# A helical minibinder at the surface of glutathione peroxidase

The target is a glutathione peroxidase from Bacteroidota, a member of an enzyme family that reduces peroxides.

Target sequence: MKGMKLLIATLVFVACTSATVDTARNAATESIAAKTIYEFSIKALDGSTIDFSKYKGKKILIVNTASKCGFTPQYEGLEKLYEAHKDKLVIIGFPSDNFGGQEYKDDTEISAFCKKNYGVTFPLTTRVDVKGSNTTPVYKYLCNKSENGVLDATISWNFNKFIIDENGNLLAHFDSKVTPDSPELLKYLN

The binder is a helical miniprotein of 63 residues.

Starting sequence: MSEEEVRRLRERAFEALRRGDLREKYRLFMEFVDVIGDDEELQQRNDPYQERISEELIRRRRR

Here is the predicted structure of the unmutated complex.
Amino acid sequence: MKGMKLLIATLVFVACTSATVDTARNAATESIAAKTIYEFSIKALDGSTIDFSKYKGKKILIVNTASKCGFTPQYEGLEKLYEAHKDKLVIIGFPSDNFGGQEYKDDTEISAFCKKNYGVTFPLTTRVDVKGSNTTPVYKYLCNKSENGVLDATISWNFNKFIIDENGNLLAHFDSKVTPDSPELLKYLN
Amino acid sequence: MSEEEVRRLRERAFEALRRGDLREKYRLFMEFVDVIGDDEELQQRNDPYQERISEELIRRRRR
């Protein structure tokens, strides 16, 4: 009787240990594999969820934005680009205060500002971090070749741009000075 | 030194914006970003001209 109770307890302990190790190994393997943008979702300013996988078959232009920046007039060019290409392109803005504190802290203020002053119709996320220890997962993907399989990037200021192809793979990164109507950017949009 | 250079660039950009010299304003903003570079302290520092520049950009757009 005493020997069987000890053996049963030992087997249970070994089984739990093996399952824990396998789980950790699988997680590590998944973190090494290159990803597409379609693995991500994020809350929008309007309270809805932006699910990137619903944009399969379209190019995606991702821009970190701010309401109180010298580059904020680029919203006008982004809106024109979106209107001209929206059957083949989605633009998604990521509001952030990481550069000069040039964004409102309140998402309601961000939404009101963009609609009133620039007539923005493309989706905007909630305010996020695009650099530092709390960088949103989408920007960790965009900035690290170990995740995107293509390039490493540093976000230099507000209004950096990333282009994603119709299969969810990263194509290019552009810094703030590359405007929405620049030939270098437009060539990726066909 | 870079902090003072950033402040002077912001001031000059605001002056260019007020007189409607949008090309010079963009050039000065690009120079401002280049001077800051990867300096985390300068990237995070609020600028005393920031609100005035923002207000003027909105004012000119509403015209």
């Amino acid at each position: 009787m005493k020997g069987m109770k000890l053996l049963i307890a030992t087997l249970v302990f070994v089984a739990c240990t093996s399952a824990t190790v396998d789980t950790a190994r699988n997680a590590a393997t998944e973190s090494i594999a290159a990803k597409t943008i379609y693995e991500f979702s994020i809350k929008a300013l309007d309270g809805s969820t932006i699910d990137f996988s619903k944009y399969k078959g379209k190019k995606i232009l991702i821009v970190n934005t701010a309401s109180k920046c010298g580059f904020t007039p680029q919203y006008e060019g982004l809106e024109k680009l979106y209107e001209a290409h929206k059957d083949k392109l989605v633009i998604i803005g990521f509001p952030s205060d990481n550069f000069g504190g040039q964004e409102y802290k309140d998402d309601t203020e961000i939404s009101a500002f963009c609609k009133k002053n620039y007539g923005v119709t493309f989706p905007l996320t909630t305010r996020v971090d695009v650099k530092g220890s709390n960088t949103t997962p989408v920007y960790k993907y965009l900035c690290n070749k170990s995740e995107n399989g293509v390039l490493d990037a540093t976000i230099s200021w507000n209004f950096n741009k990333f282009i994603i192809d119709e299969n969810g793979n990263l194509l290019a990164h552009f810094d703030s000075k590359v405007t929405p109507d620049s030939p270098e950017l437009l060539k990726y949009l066909n | 030194m870079s902090e003072e250079e950033v402040r002077r660039l912001r001031e000059r950009a605001f002056e260019a914006l007020r007189r409607g010299d949008l090309r010079e304003k963009y050039r000065l903003f690009m120079e401002f970003v280049d001077v800051i570079g990867d300096d985390e302290e300068l990237q995070q520092r609020n600028d005393p001209y920031q609100e005035r520049i923002s207000e003027e950009l909105i004012r000119r757009r509403r015209r």

Much of the site consists of target loops, which present aromatic rings (F71, F99, W157), lysines (K68, K131, K177) and glycine backbone (G70, G100, G101). Target helices add P73, E76, F113, N117 and Y118. The binder faces this surface with its second, third and fourth helices.

All structures and effects described here come from computation, and none has been confirmed by experiment. Each mutant is built from and compared with the parent, the best design up to that point.

## 1. R61K

The binder with R61K is predicted to outbind the parent. On binder helix 4, arginine and lysine both form a salt bridge with target E76, hydrogen-bond to the backbone of target N117 and rest against target Y118. These unchanged contacts do not explain the gain. R61K is carried forward.

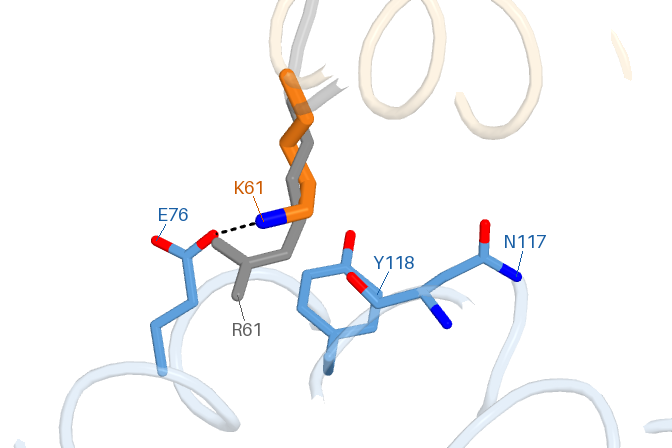
R61K beside target E76, N117 and Y118, with the old side chain in gray, the new one in orange and target residues in blue. These views use one predicted model apiece and draw its polar contacts as dashes; the description keeps to bonds found in a majority of the models.

## 2. I53W

Relative to the parent, I53W makes the predicted interaction far weaker. Binder I53, on helix 4, only grazes target G70, and the mutant has no reliably modelled complex. A bulky indole may not fit so close to the target's backbone. The parent keeps its isoleucine.

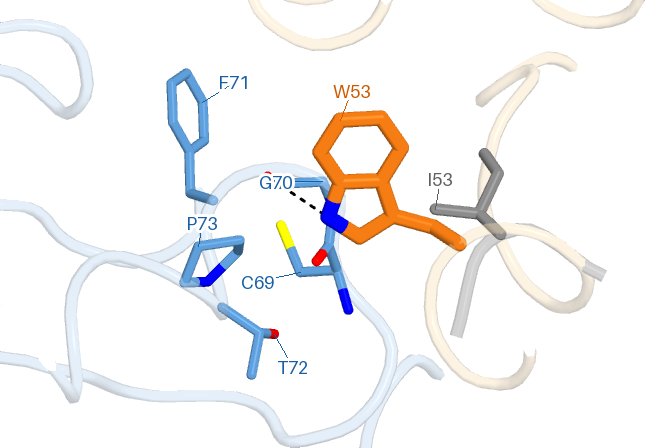
I53W with target C69, G70, F71, T72 and P73.

## 3. D38R/Q43R

The D38R/Q43R mutant is computed to be much the weaker binder, and is set aside. Binder loop residue D38 scarcely reaches target T154, whereas Q43, on helix 3, lies against target F99, K131 and W157 and hydrogen-bonds to K131. The mutant cannot be placed with confidence. Added positive charge near that lysine may be unfavorable, but this comparison cannot separate the two substitutions.

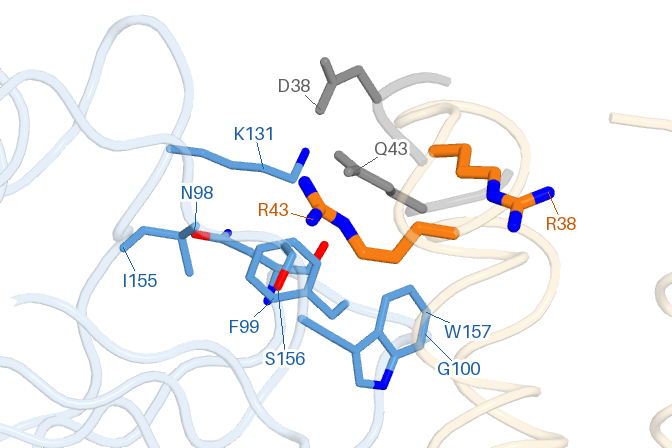
D38R/Q43R superimposed on the parent's pose, near target F99, G100, K131 and W157.

## 4. V33M/Q50S

The V33M/Q50S mutant is expected to bind far less avidly than the parent. Binder V33, on helix 2, touches target W157, while Q50, on helix 4, meets target Q102 and hydrogen-bonds to the backbone of target G101. Methionine may crowd the ring, or serine may fall short of the loop, but no dependable pose tells these apart. Neither is kept.

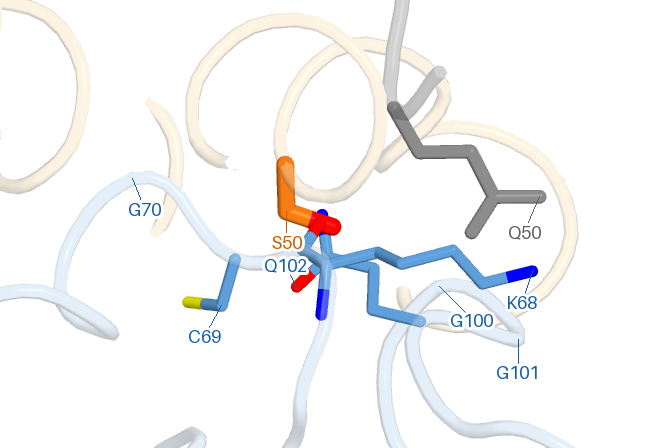
Q50S superimposed on the parent's pose, near target K68, G100, G101 and Q102.

## 5. M30Y

M30Y is likely an improvement in the modelled complex. On binder helix 2, tyrosine retains methionine's contacts with target F71 and K177, and its ring plausibly suits both an aromatic neighbor and a lysine's aliphatic stem.

Elsewhere, binder V33 gains contact with target F71, and binder Q50 adds hydrogen bonds to target K68 and the G100 backbone. Binder Y26 loses its bond to the backbone of target K177. The benefit may therefore be spread across the interface. M30Y joins R61K in the parent.

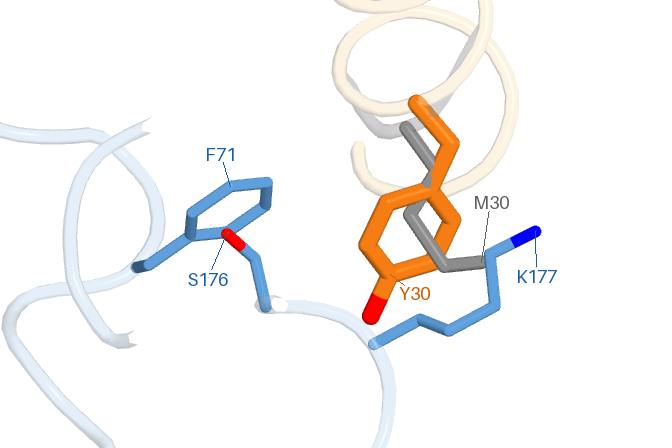
M30Y with target F71, S176 and K177.

## 6. Q50L

Q50L is predicted to be strongly destabilizing for binding. The parent's Q50 hydrogen-bonds to target K68 and to the backbone of G100 and G101. Leucine is similar in size but cannot make these bonds, which may be why no convincing complex emerges. Glutamine stays.

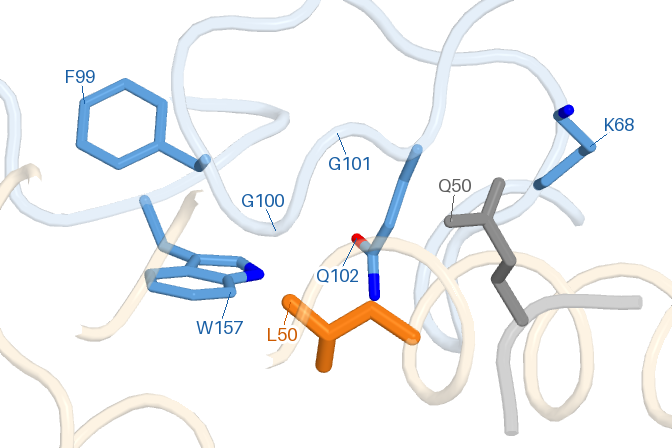
Q50L superimposed on the parent's pose, near target K68, G100, G101 and Q102.

## 7. F29Y

The binder with F29Y falls far below the parent in predicted binding, and is dropped. Binder F29, on helix 2, lies against target G70 and F71. The mutant's placement is uncertain, but a snug fit there could leave the added hydroxyl without room or a hydrogen-bond partner.

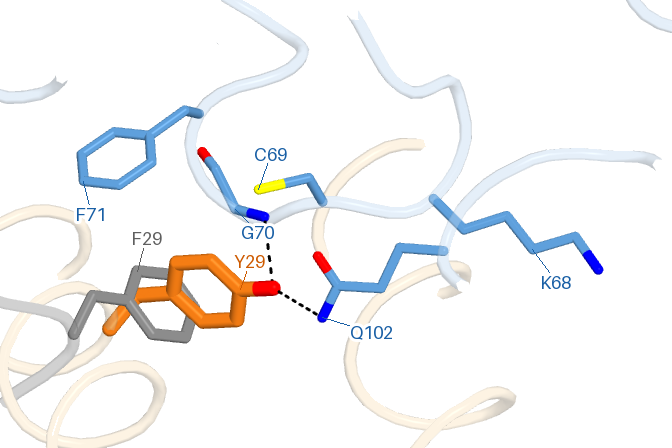
F29Y with target K68, C69, G70, F71 and Q102.

## 8. Q43R

On its own, Q43R makes the computed interaction much weaker. Besides its side-chain bond to target K131, binder Q43 pairs backbone to backbone with target G100. Arginine gives no trustworthy pose, perhaps because it is longer and repels the lysine. This substitution alone could account for the D38R/Q43R result, and it is not retained.

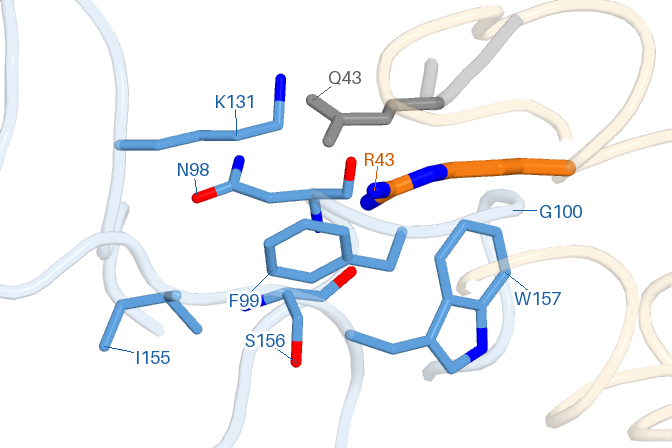
Q43R superimposed on the parent's pose, near target F99, G100, K131 and W157.

## 9. I53V

Built from the same parent, the I53V mutant is by far the weaker binder in prediction. Binder I53 brushes target C69 and G70, while valine brushes only G70. Binder K25 gains a hydrogen bond to that glycine's backbone, but binder Q43 and Q50 lose theirs to target K131 and K68, respectively, and binder D47 loses its packing against target Q102.

Since larger and smaller side chains both fare poorly, isoleucine may help position the binder's helices. It remains in place.

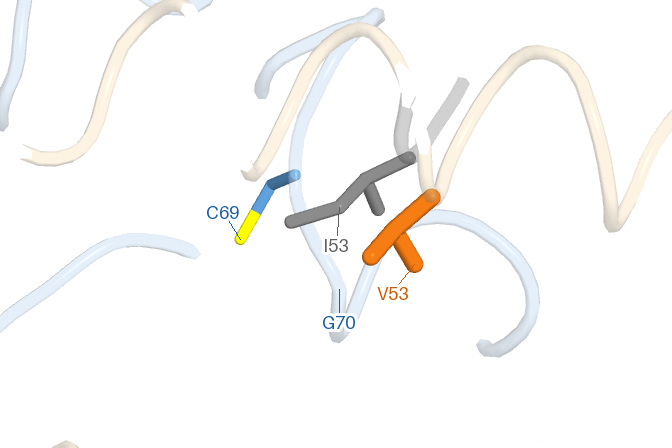
I53V with target C69 and G70.

## 10. Q50F

The Q50F mutant is expected to bind much less avidly than the parent, and is discarded. Phenylalanine cannot reproduce the hydrogen bonds from binder Q50 to target K68, G100 and G101, and its complex is poorly defined. Together with the serine and leucine mutants, this suggests a need for both reach and polarity.

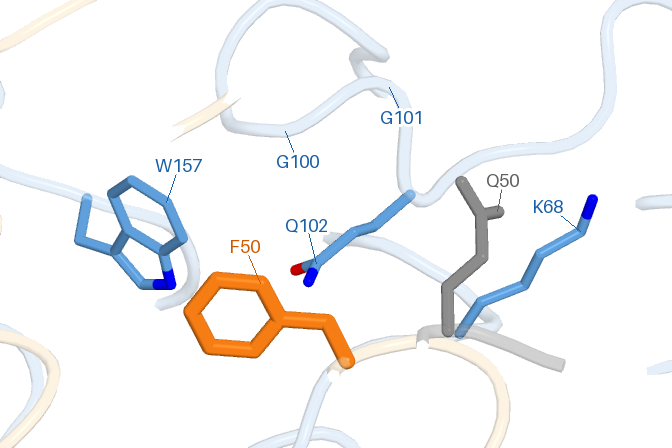
Q50F with target K68, G100, G101, Q102 and W157.

## 11. V33T

V33T is likely a large setback for predicted binding. Binder V33 contacts target F71 and W157, while the mutant finds no assured position. Threonine keeps valine's shape but adds polarity, and the earlier methionine was nonpolar but longer. These rings thus seem to prefer a compact hydrophobic partner, and valine is kept.

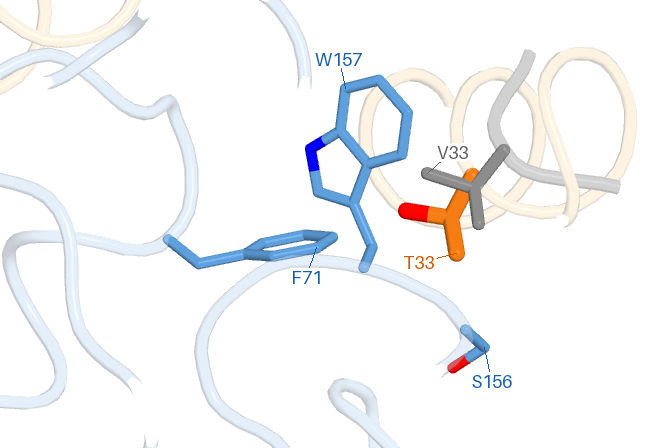
V33T superimposed on the parent's pose, near target F71, S156 and W157.

## 12. F32E/Q44D

F32E/Q44D is predicted to be stabilizing for binding. On binder helix 2, F32 rests against target W157, which glutamate hardly touches. On helix 3, Q44 only skims target N98, G101 and K131, whereas aspartate forms a salt bridge with K131. Binder Q50 loses its bond to the backbone of target G100.

The new charge pair may outweigh the lost contacts, although neither substitution is tested alone. Both enter the parent.

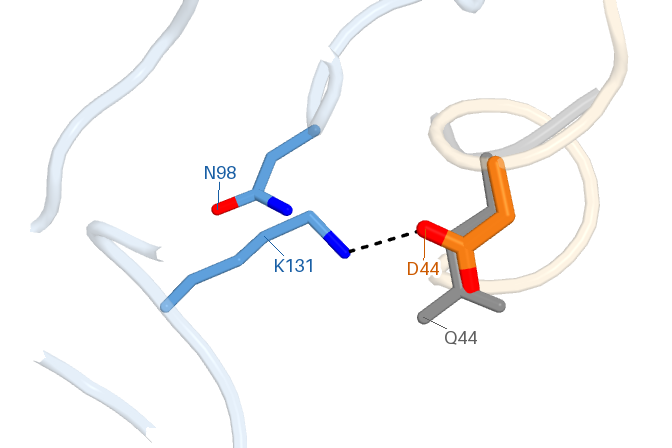
Q44D with target N98 and K131.

## 13. E51L

The binder with E51L is computed to underperform the new parent by a wide margin. E51, on binder helix 4, forms a salt bridge with target K68, whereas leucine makes no lasting target contact. Loss of the charge pair is the likely cost, and glutamate stays.

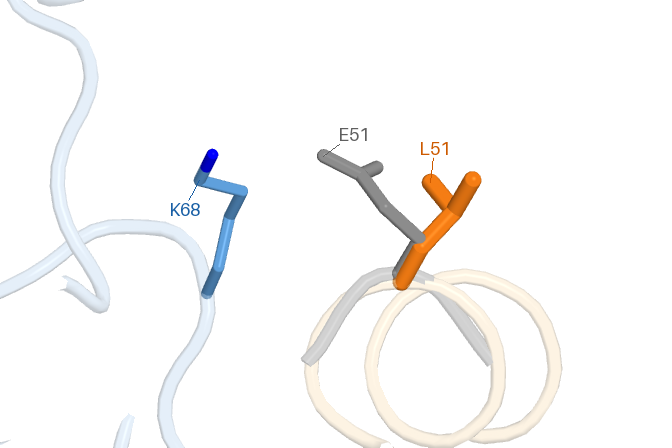
E51L with target K68.

## 14. I36N/S54E

Relative to the parent, I36N/S54E greatly weakens the modelled interaction. Binder I36, on helix 2, meets target W157, and S54, on helix 4, sits against target K68. The mutant lacks a reliable pose. Asparagine may sacrifice hydrophobic contact, or glutamate may be too large despite its complementary charge. Neither is carried forward.

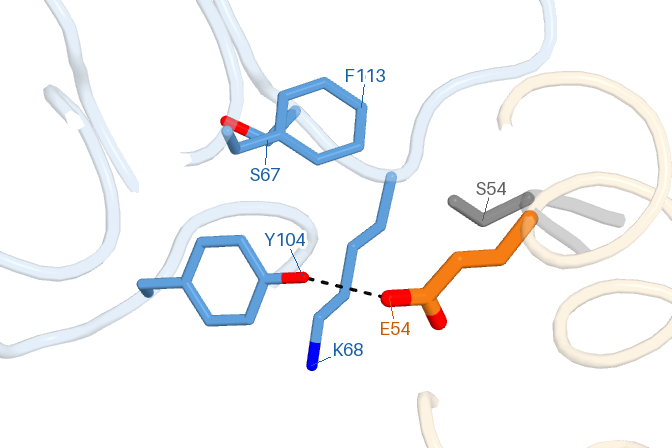
S54E with target S67, K68, Y104 and F113.

## 15. E51T

E51T is predicted to be a major setback, and is not adopted. Like leucine, threonine gives up the salt bridge to target K68 and holds no steady contact of its own. Binder D47 also loses its contacts with target G100 and its hydrogen bond to Q102. New contacts from binder L57 to target G70, and from binder K61 to the backbone of target N117, apparently fail to compensate. Polarity seems a poor substitute for charge here.

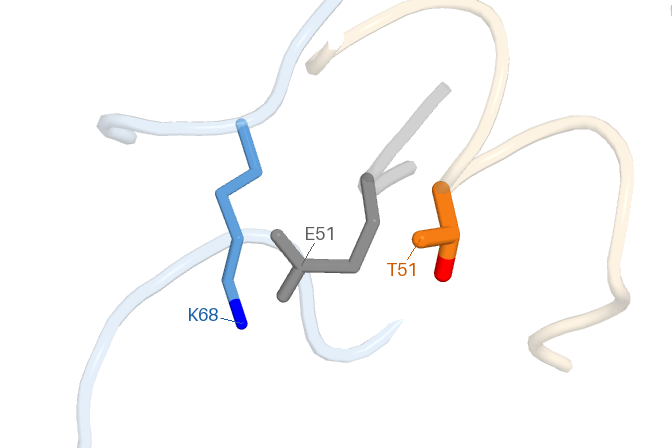
E51T with target K68.

## 16. E40L/K61A

The E40L/K61A mutant is expected to hold the target far less tightly than the parent does. Binder E40, on helix 3, has no persistent target contact, while binder K61 pairs with target E76 and leans on Y118. Removing the lysine is the readier explanation, but the pose is uncertain and E40L may contribute. The parent is unchanged.

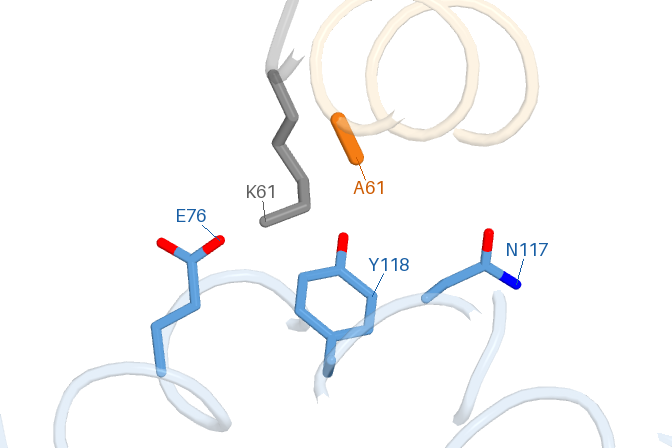
K61A superimposed on the parent's pose, near target E76, N117 and Y118.

## 17. I36W

I36W is likely a severe setback for computed binding. The parent's I36 nestles against target W157, and the mutant yields no well-defined complex. Tryptophan may be too bulky where the earlier asparagine was perhaps too polar. Isoleucine is retained.

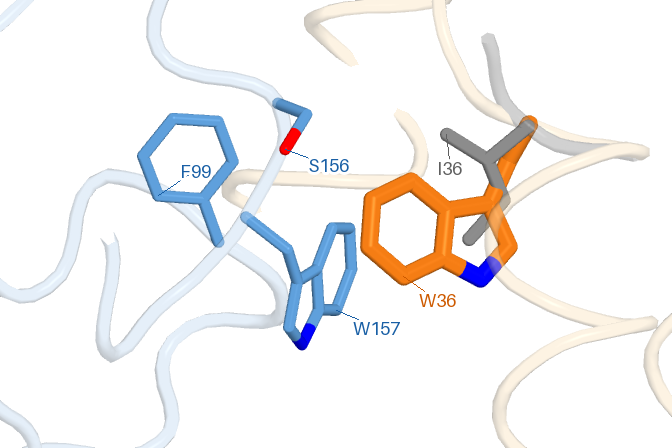
I36W superimposed on the parent's pose, near target F99, S156 and W157.

## What the target asks of a binder

The best design of the series carries M30Y/F32E/Q44D/R61K. It ranks far above the start in predicted binding, and its interface is modelled with confidence.

Final sequence: MSEEEVRRLRERAFEALRRGDLREKYRLFYEEVDVIGDDEELQDRNDPYQERISEELIRRKRR

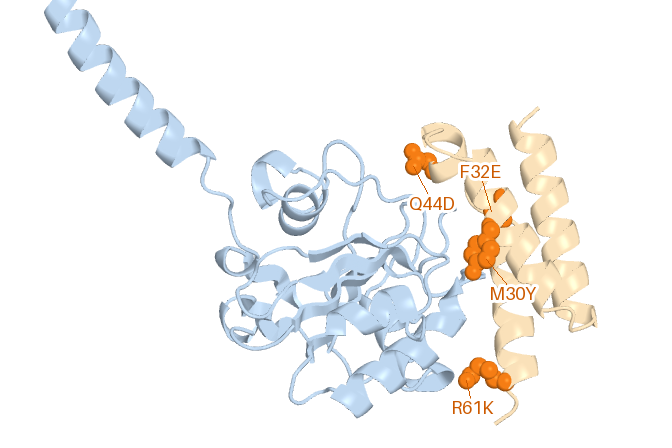
The final complex, with the target in pale blue, the binder in pale orange and side chains that differ from the start as orange spheres.

On binder helix 2, the predictions favor closely fitted, largely nonpolar side chains. Aromatic Y26, F29 and Y30 gather around target F71, while aliphatic V33 and I36 meet target W157. On helix 4, L57 and I58 cover target P73 and F113, and isoleucine is preferred at position 53 despite its slight contact.

Along the target's loops, the predictions favor glutamine at binder positions 43 and 50, supported by hydrogen bonds from binder D47. They also favor complementary charges: binder E51 opposite target K68, binder K61 opposite target E76 and, as tested alongside F32E, binder D44 opposite target K131.

They argue against arginine at binder position 43, hydrophobic replacements at 50, loss of charge at 51, added hydroxyls at 29 or 33, and tryptophan at 36 or 53.